# Designing an antibody against a mini-ribonuclease 3-like protein

How does an antibody recognize a surface where acidic, basic and greasy side chains lie close together? Burying a charge means stripping away its water, while covering a nonpolar patch takes a matching shape. This site on a mini-ribonuclease 3-like protein from Fusobacteriaceae poses both problems. The structures and binding effects described here may be plausible, but all are computed, not measured.

Target sequence: MVNIDLKDAGGLPLAYLGDAVWELTVREYFVEKGYKINTMNKKVKKLVNAKAQSVIFKSILEDLDEDYKAVARRAKNSNIKSFPRSCSIMEYREATAFEALIAAFYINGETCRIKKILENHISEGEK

Starting antibody Fv: VH: EVQLQQSGPELVKPGASVKVSCKASGYTFNIRTVYWVKQSHGKSLEWIGYIDASVNLVSYNQKFKGKATLTVDKSSSTAFMHLNSLTSEDSAVYYCARRRLFASEGKVYWGQGTSVTVSS VL: DIVLTQSPASLAVSLGQRATISCKASQSLLGVVQNFLNWYQQKPGQPPKLLIYAGSNLASAIPARFSGSGSGTDFTLNIHPVQEEDAATYYCQQHMDNIYTFGGGTKLEIK

Predicted complex (target, then binder):
Amino acid sequence: MVNIDLKDAGGLPLAYLGDAVWELTVREYFVEKGYKINTMNKKVKKLVNAKAQSVIFKSILEDLDEDYKAVARRAKNSNIKSFPRSCSIMEYREATAFEALIAAFYINGETCRIKKILENHISEGEK
Amino acid sequence: EVQLQQSGPELVKPGASVKVSCKASGYTFNIRTVYWVKQSHGKSLEWIGYIDASVNLVSYNQKFKGKATLTVDKSSSTAFMHLNSLTSEDSAVYYCARRRLFASEGKVYWGQGTSVTVSS
Amino acid sequence: DIVLTQSPASLAVSLGQRATISCKASQSLLGVVQNFLNWYQQKPGQPPKLLIYAGSNLASAIPARFSGSGSGTDFTLNIHPVQEEDAATYYCQQHMDNIYTFGGGTKLEIK
Repeated sequence: MVNIDLKDAGGLPLAYLGDAVWELTVREYFVEKGYKINTMNKKVKKLVNAKAQSVIFKSILEDLDEDYKAVARRAKNSNIKSFPRSCSIMEYREATAFEALIAAFYINGETCRIKKILENHISEGEK
Repeated sequence: EVQLQQSGPELVKPGASVKVSCKASGYTFNIRTVYWVKQSHGKSLEWIGYIDASVNLVSYNQKFKGKATLTVDKSSSTAFMHLNSLTSEDSAVYYCARRRLFASEGKVYWGQGTSVTVSS
Repeated sequence: DIVLTQSPASLAVSLGQRATISCKASQSLLGVVQNFLNWYQQKPGQPPKLLIYAGSNLASAIPARFSGSGSGTDFTLNIHPVQEEDAATYYCQQHMDNIYTFGGGTKLEIK
């Protein structure tokens, strides 16, 4: 039995879940468009990476309710021991916060919000 | 504590439009997510639509598409519902409501209701 | 679209007895960890008041004589023991994907 209280949930465990949820959301979108596998993988990687997620995070942060801001803050302030060379430590913290938010939306049953966030960050040519 | 203050009662003629407002008070953070509910006299609650201004998401009950338009003014923390082409069937009390996002607190905030009466 | 079917439409219950109200959903309301099903009480001239959230959790300041049970598609609100102030209309509501569908309501009268 999964028992998650978002007021108390750790930022890194939420980010772990949110990583999967975000990738699933992005993959599902492009699968429905009918791309070939190599093209689809490239498009997914443009959105499922720390730099992209940092950009998305900053675009939504100021408008979030305080409860979600608290989730993001806990994840952003997590004890991170290492991060990819392809991004700064701040970008990685912001991506971790983004993933924690995605998990929180998912747990609260707000999958339409997750899909809308994705749609807001897809170029017109790929819609 | 958060309160949602709705605009006052409306008495209007058929064919007119009305704009109902819903403003958060006693709360320093913006109203961003609101849903609207219709209740005709002696009838059940009926969902109209939902707006999440944080990501520009609006969804409507299909019955109210074309009838209702939902917007939010973030600077004033005010949500609006515009009803067009009013008929007597639109006479009802209209509520705005905001669900607290984390279930562990079990809170939903309701406006006091706005009575709209459409009469010739 | 998710349809919520409440039964009965009305019931009369003697003071101190048990009132049982059913809500059936046209599809599962169970998410990852919770059911997206609320119960409300509404008295004339007032906005609805939240009683139960996530299928079975008591909302803030709600007496323990109110209880919710069920999961997925079948939910029950119980009021025991029924008191005079419980005369009201009761609604179930689902909120999956921020769509807020209500049941048709159940009017409770005290005999």

HC and LC mark the antibody's heavy and light chains, and residues without either label belong to the target. Numbering runs sequentially along each chain, not by an antibody convention. Each candidate is built from, and compared with, the best design so far.

## Candidate 1

Problem: In CDR-H3, HC Glu105 lies against the target's Lys7 and forms a salt bridge with it. Is HC p.Glu105Trp likely to be harmful to binding?

Solution: No, it is predicted to be beneficial, and it is carried forward. Tryptophan gives up the salt bridge but rests against Lys7 and Asp67, hydrogen-bonding to the latter. Glutamate's long acidic side chain may sit awkwardly near Asp67, so removing it could matter as much as adding the ring.

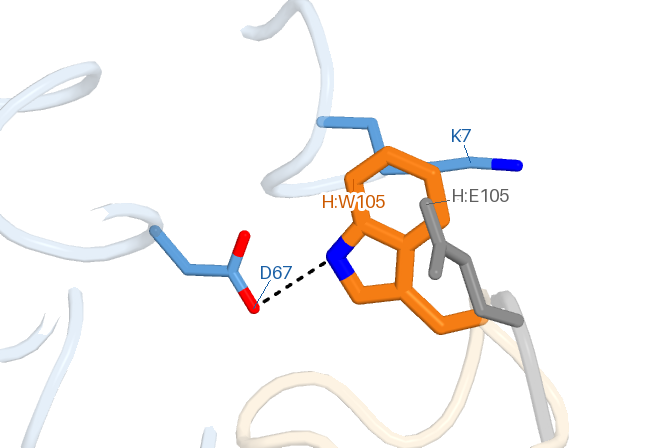
HC p.Glu105Trp is shown with Lys7 and Asp67, with the old side chain gray, the new one orange and target residues blue. In every panel, a dashed line is a polar contact in that particular model; a bond that most other predictions lack is treated as absent in the text.

## Candidate 2

Problem: HC Ser54 (CDR-H2) touches Asp63 and hydrogen-bonds to Arg113. HC Leu101 (CDR-H3) contacts Asp65, Asp67 and Tyr68, with a backbone hydrogen bond to Asn108. LC Asn98 (CDR-L3) hydrogen-bonds to Glu110. Judge the variant combining HC p.Ser54Ala, HC p.Leu101Pro and LC p.Asn98Leu: does predicted binding drop?

Solution: No, it climbs sharply, and all three replacements are kept. HC Ala54 meets Asp63 and Leu64, HC Pro101 preserves the leucine's contacts, and LC Leu98 lies against Glu110 and Cys112. HC Tyr50 gains a hydrogen bond to Arg113. Added nonpolar contact and a stiffer CDR-H3 may both help, but no single replacement can take the credit.

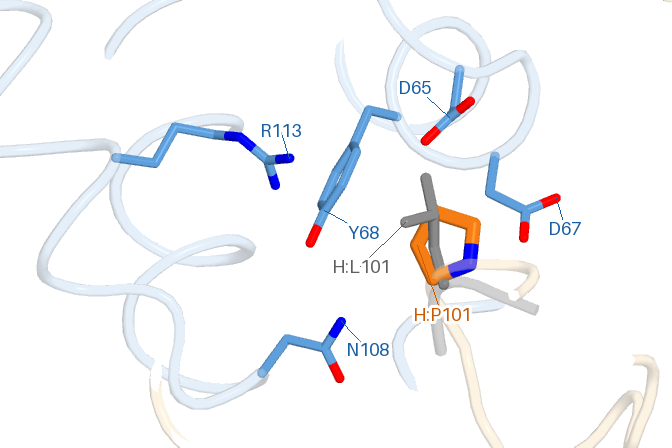
HC p.Leu101Pro is shown with Asp65, Asp67, Tyr68, Asn108 and Arg113.

## Candidate 3

Problem: In CDR-H2, HC Asp52 forms a salt bridge with Arg113, and HC Ala54 touches Asp63 and Leu64. LC Val33 (CDR-L1) contacts Val2, Ile4 and Ile107. With HC p.Asp52Tyr, HC p.Ala54Ser and LC p.Val33Ala, would you expect a stronger or weaker binder?

Solution: Much weaker, by prediction, so the candidate is dropped. The complex cannot be modelled reliably, leaving no new contacts to read. Swapping Arg113's charge partner for a bulky ring is a plausible cause, though the replacements are not separated here.

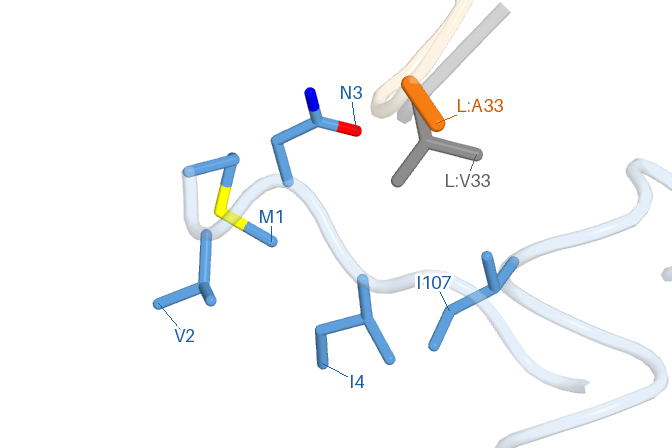
LC p.Val33Ala is shown with Met1, Val2, Asn3, Ile4 and Ile107.

## Candidate 4

Problem: HC Ser104, in CDR-H3, only grazes Asp5 and Lys7. Is the HC p.Ser104Arg variant predicted to bind more strongly?

Solution: No, it appears comparable, and serine stays. Arginine forms salt bridges with Asp5 and Asp8, but water probably competes for these charges, leaving little net benefit.

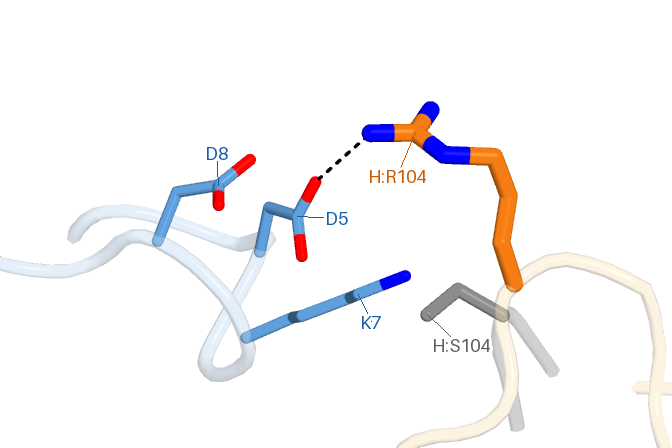
HC p.Ser104Arg is shown with Asp5, Lys7 and Asp8.

## Candidate 5

Problem: HC Ala54 touches Asp63 and Leu64, while HC Pro101 contacts Asp65, Asp67, Tyr68 and Asn108. LC Met96 (CDR-L3) just brushes Gly109. With HC p.Ala54Ser, HC p.Pro101Leu and LC p.Met96Leu, is the variant predicted to bind less or more avidly than the best design so far?

Solution: Less avidly in the model, and it is set aside. HC Ser54 loses Leu64, although HC Leu101 adds a backbone hydrogen bond to Asp67 and LC Leu96 settles against Gly109. Elsewhere, LC Val32 lets go of Val2 and Ile107. Lost nonpolar contact or a looser CDR-H3 could be responsible.

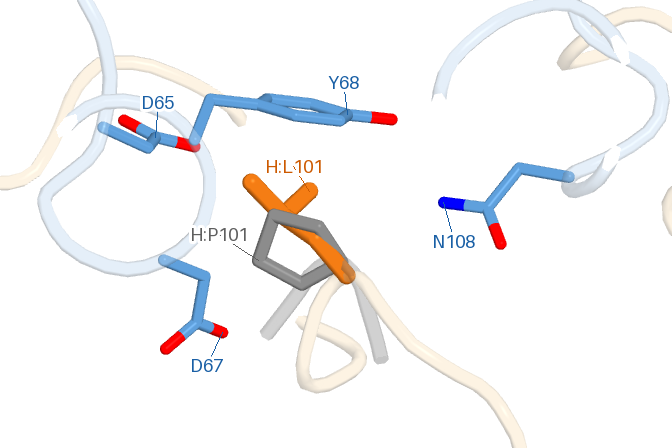
HC p.Pro101Leu is shown with Asp65, Asp67, Tyr68 and Asn108.

## Candidate 6

Problem: HC Ser104 makes only glancing contact with Asp5 and Lys7. Is HC p.Ser104Asn likely to be harmful to binding?

Solution: No, it is predicted to be neutral and is not adopted. Asparagine finds no lasting partner on the target. Together with the arginine result, this suggests that the position contributes little.

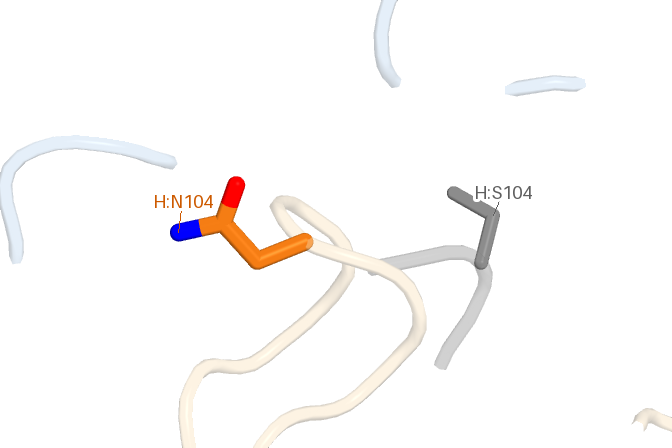
HC p.Ser104Asn is shown with the old binder laid onto the new pose and no target residue near enough to draw.

## Candidate 7

Problem: HC Phe102, in CDR-H3, sits among Leu6, Lys7, Asp67, Tyr68 and Val71. Judge the HC p.Phe102Asp variant: does predicted binding drop?

Solution: Yes, it drops steeply, so phenylalanine stays. Aspartate reaches only Leu6, and LC Val32 and LC Val33 both lose Ile107. The ring probably fills a largely hydrophobic pocket that a short side chain leaves empty. A negative charge near Asp67 may add to the cost.

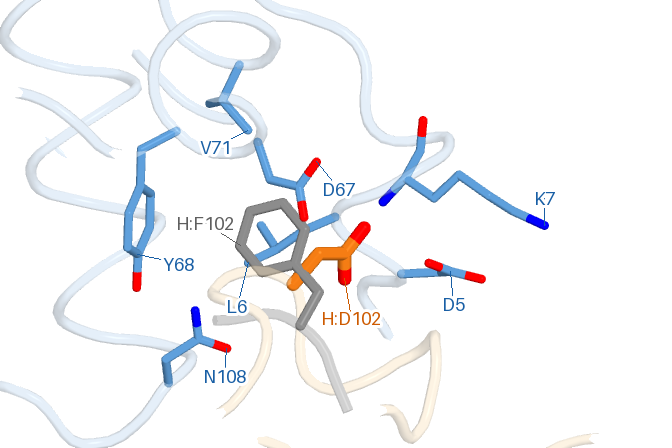
HC p.Phe102Asp is shown with Asp5, Leu6, Lys7, Asp67, Tyr68, Val71 and Asn108.

## Candidate 8

Problem: LC Val33 rests against Val2, Ile4 and Ile107. If LC p.Val33Ala is made alone, would you expect a stronger or weaker binder?

Solution: Stronger, by prediction, and the replacement is carried forward. Alanine only skims Met1, Val2, Ile4 and Ile107, so the contacts do not explain the gain, though relief of crowding is possible. The predicted loss in candidate 3 now points toward its HC replacements.

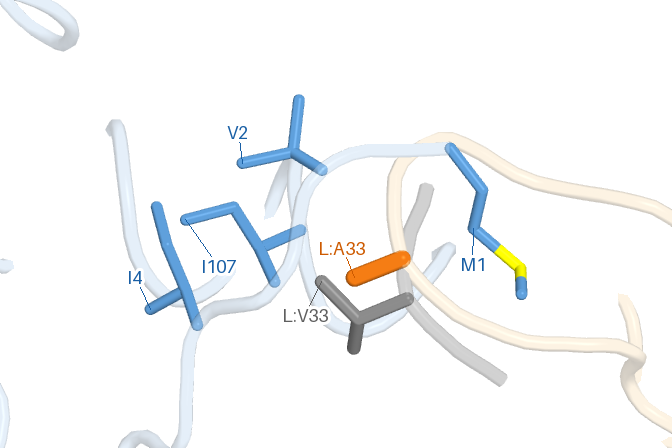
LC p.Val33Ala is shown with Met1, Val2, Ile4 and Ile107.

## Candidate 9

Problem: LC Met96 lightly touches Gly109. Is the variant with LC p.Met96Leu alone predicted to bind more strongly?

Solution: No, it appears comparable, and methionine stays. Leucine makes firmer contact with Gly109, but glycine offers little surface to bury. This suggests that candidate 5 suffers from one or both of its HC reversions.

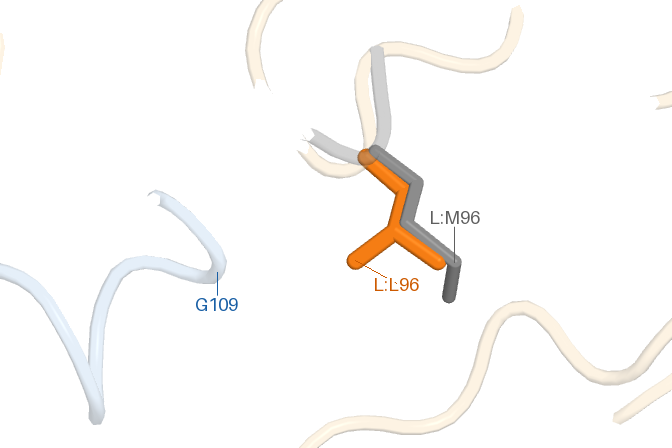
LC p.Met96Leu is shown with Gly109.

## Candidate 10

Problem: HC Phe102 contacts Leu6, Lys7, Asp67, Tyr68 and Val71. LC Phe36 (CDR-L1) covers Asn108 and Gly109. LC Asp97 (CDR-L3) hydrogen-bonds to the backbone of Gly109, Thr111 and Cys112. With HC p.Phe102Ser, LC p.Phe36Tyr and LC p.Asp97Asn, is predicted binding less or more avid?

Solution: Less avid in the model, so none is kept. HC Ser102 retains only Leu6 and Asp67. LC Tyr36 adds hydrogen bonds to the backbone of Ile107 and Gly109, and LC Asn97 preserves the aspartate's contacts. Given candidate 7, the missing ring is the likeliest cause, although it is not isolated here.

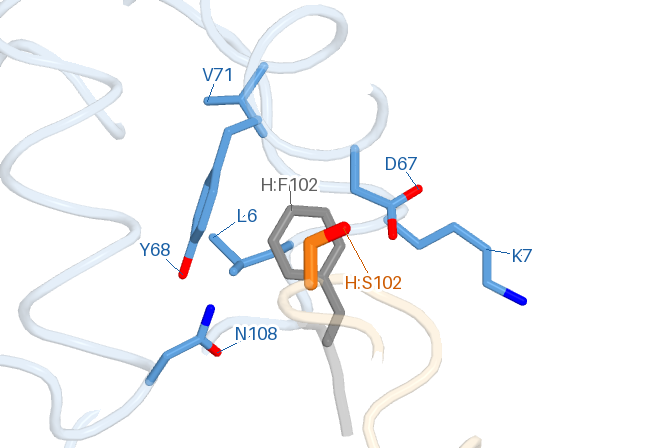
HC p.Phe102Ser is shown with Leu6, Lys7, Asp67, Tyr68, Val71 and Asn108.

## Candidate 11

Problem: HC Gly106, in CDR-H3, has no persistent contact with the target. Is HC p.Gly106Tyr likely to be harmful to binding?

Solution: No, it is predicted to be neutral, and glycine stays. Tyrosine does not engage the target either, and a few contacts shift elsewhere. The ring presumably lies outside the interface.

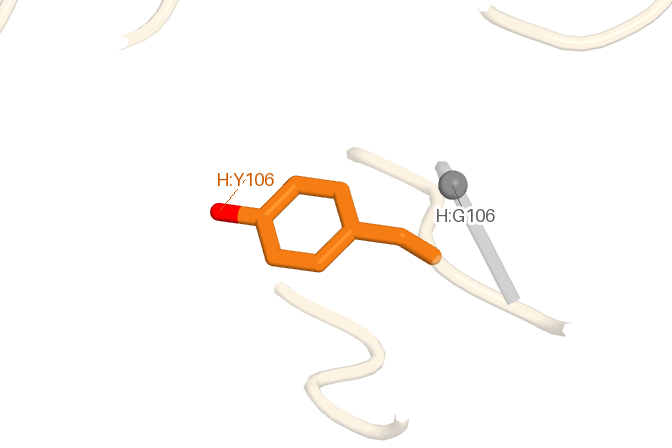
HC p.Gly106Tyr is shown with no target residue near enough to draw.

## Candidate 12

Problem: HC Val55, in CDR-H2, lies against Arg113 and Ile117, and its backbone hydrogen-bonds to Asn120. Judge the HC p.Val55Tyr variant: does predicted binding drop?

Solution: Yes, it drops, and valine stays. Tyrosine keeps those contacts and reaches Ile60, but HC Ala54 loses Leu64 and framework residue HC Lys74 no longer nestles against Asp63. The larger ring may push its neighbors out of place.

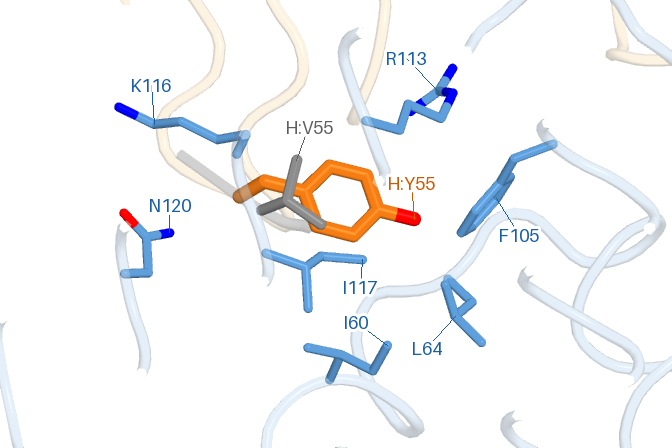
HC p.Val55Tyr is shown with the target's Ile60, Leu64, Phe105, Arg113, Lys116, Ile117 and Asn120.

## Candidate 13

Problem: In the best design so far, HC Ser104 hydrogen-bonds to Asp5 and touches Lys7. With HC p.Ser104Gly, would you expect a stronger or weaker binder?

Solution: Neither; predicted binding is comparable, and serine stays. Glycine makes a backbone hydrogen bond to Lys7 instead. Since arginine and asparagine are also tolerated, the side chain here seems dispensable.

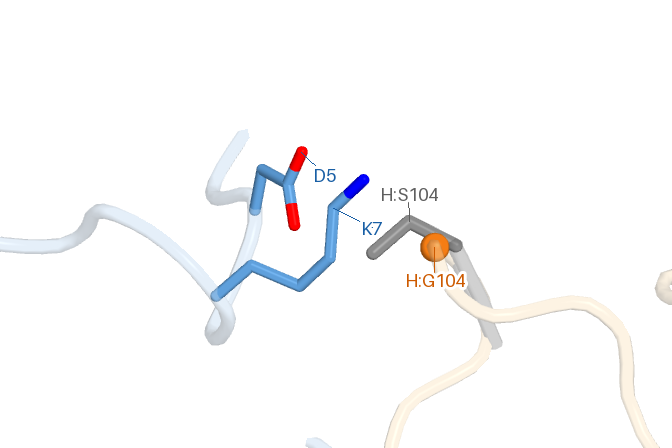
HC p.Ser104Gly is shown with Asp5 and Lys7.

## Candidate 14

Problem: HC Trp105 rests against Lys7 and Asp67 and hydrogen-bonds to Asp67. Is the HC p.Trp105Asp variant predicted to bind more strongly?

Solution: No, it appears comparable, and tryptophan stays. Aspartate makes no stable contact, so the contacts do not explain the tie. The gain in candidate 1 may reflect the removal of glutamate, or the replacements adopted since may make the ring less important.

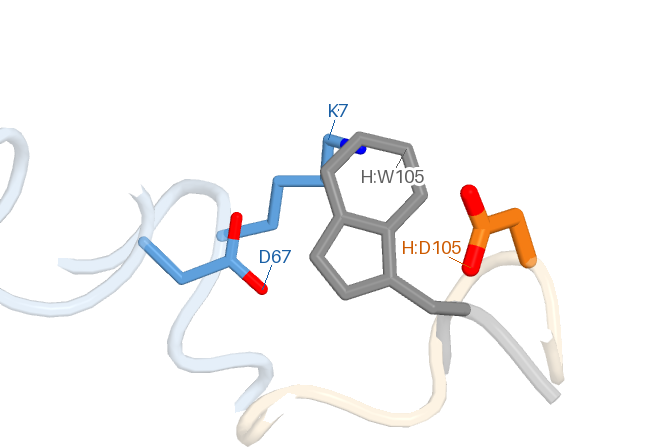
HC p.Trp105Asp is shown with Lys7 and Asp67.

## The best design and what the target wants

Candidate 8 is the overall best. It carries HC p.Ser54Ala, HC p.Leu101Pro, HC p.Glu105Trp, LC p.Val33Ala and LC p.Asn98Leu. Its interface is modelled with confidence, and it is predicted to bind far better than the starting antibody.

Final sequence: VH: EVQLQQSGPELVKPGASVKVSCKASGYTFNIRTVYWVKQSHGKSLEWIGYIDAAVNLVSYNQKFKGKATLTVDKSSSTAFMHLNSLTSEDSAVYYCARRRPFASWGKVYWGQGTSVTVSS VL: DIVLTQSPASLAVSLGQRATISCKASQSLLGVAQNFLNWYQQKPGQPPKLLIYAGSNLASAIPARFSGSGSGTDFTLNIHPVQEEDAATYYCQQHMDLIYTFGGGTKLEIK

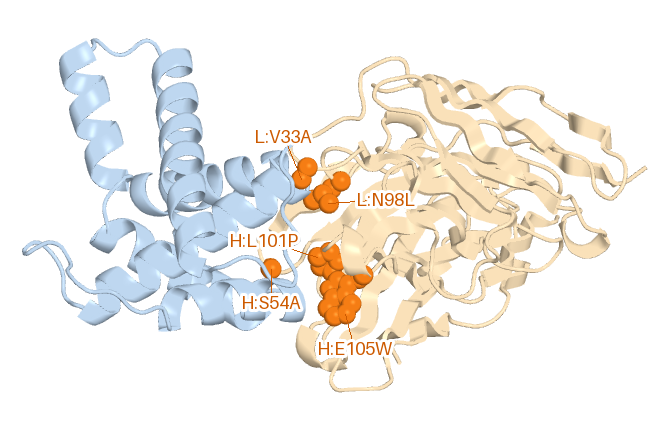
The whole final complex is shown with the target pale blue, the binder pale orange and the side chains that differ from the start as orange spheres.

The predictions favor a large hydrophobic side chain at HC 102, with phenylalanine filling the pocket around Leu6, Tyr68 and Val71. They favor compact nonpolar residues at HC 55 and LC 33. HC Ala54, HC Pro101 and LC Leu98 are favored as a group.

Around these, the model pairs HC Asp52 with Arg113, HC Lys74 with Asp63, HC Arg98 with Asp65, HC Arg99 with Glu110 and HC Arg100 with Asp67. LC Val32 and LC Asp97 hydrogen-bond to the target's backbone. None of these positions is tested alone, so preserving them is a precaution.

HC 104, HC 106 and LC 96 tolerate the replacements tried, and HC 105 accepts tryptophan or aspartate. Extra salt bridges from HC 104 bring no predicted gain. The predictions argue against small polar residues at HC 102, a bulky ring at HC 55 and, less certainly, replacing the acid at HC 52 with a ring.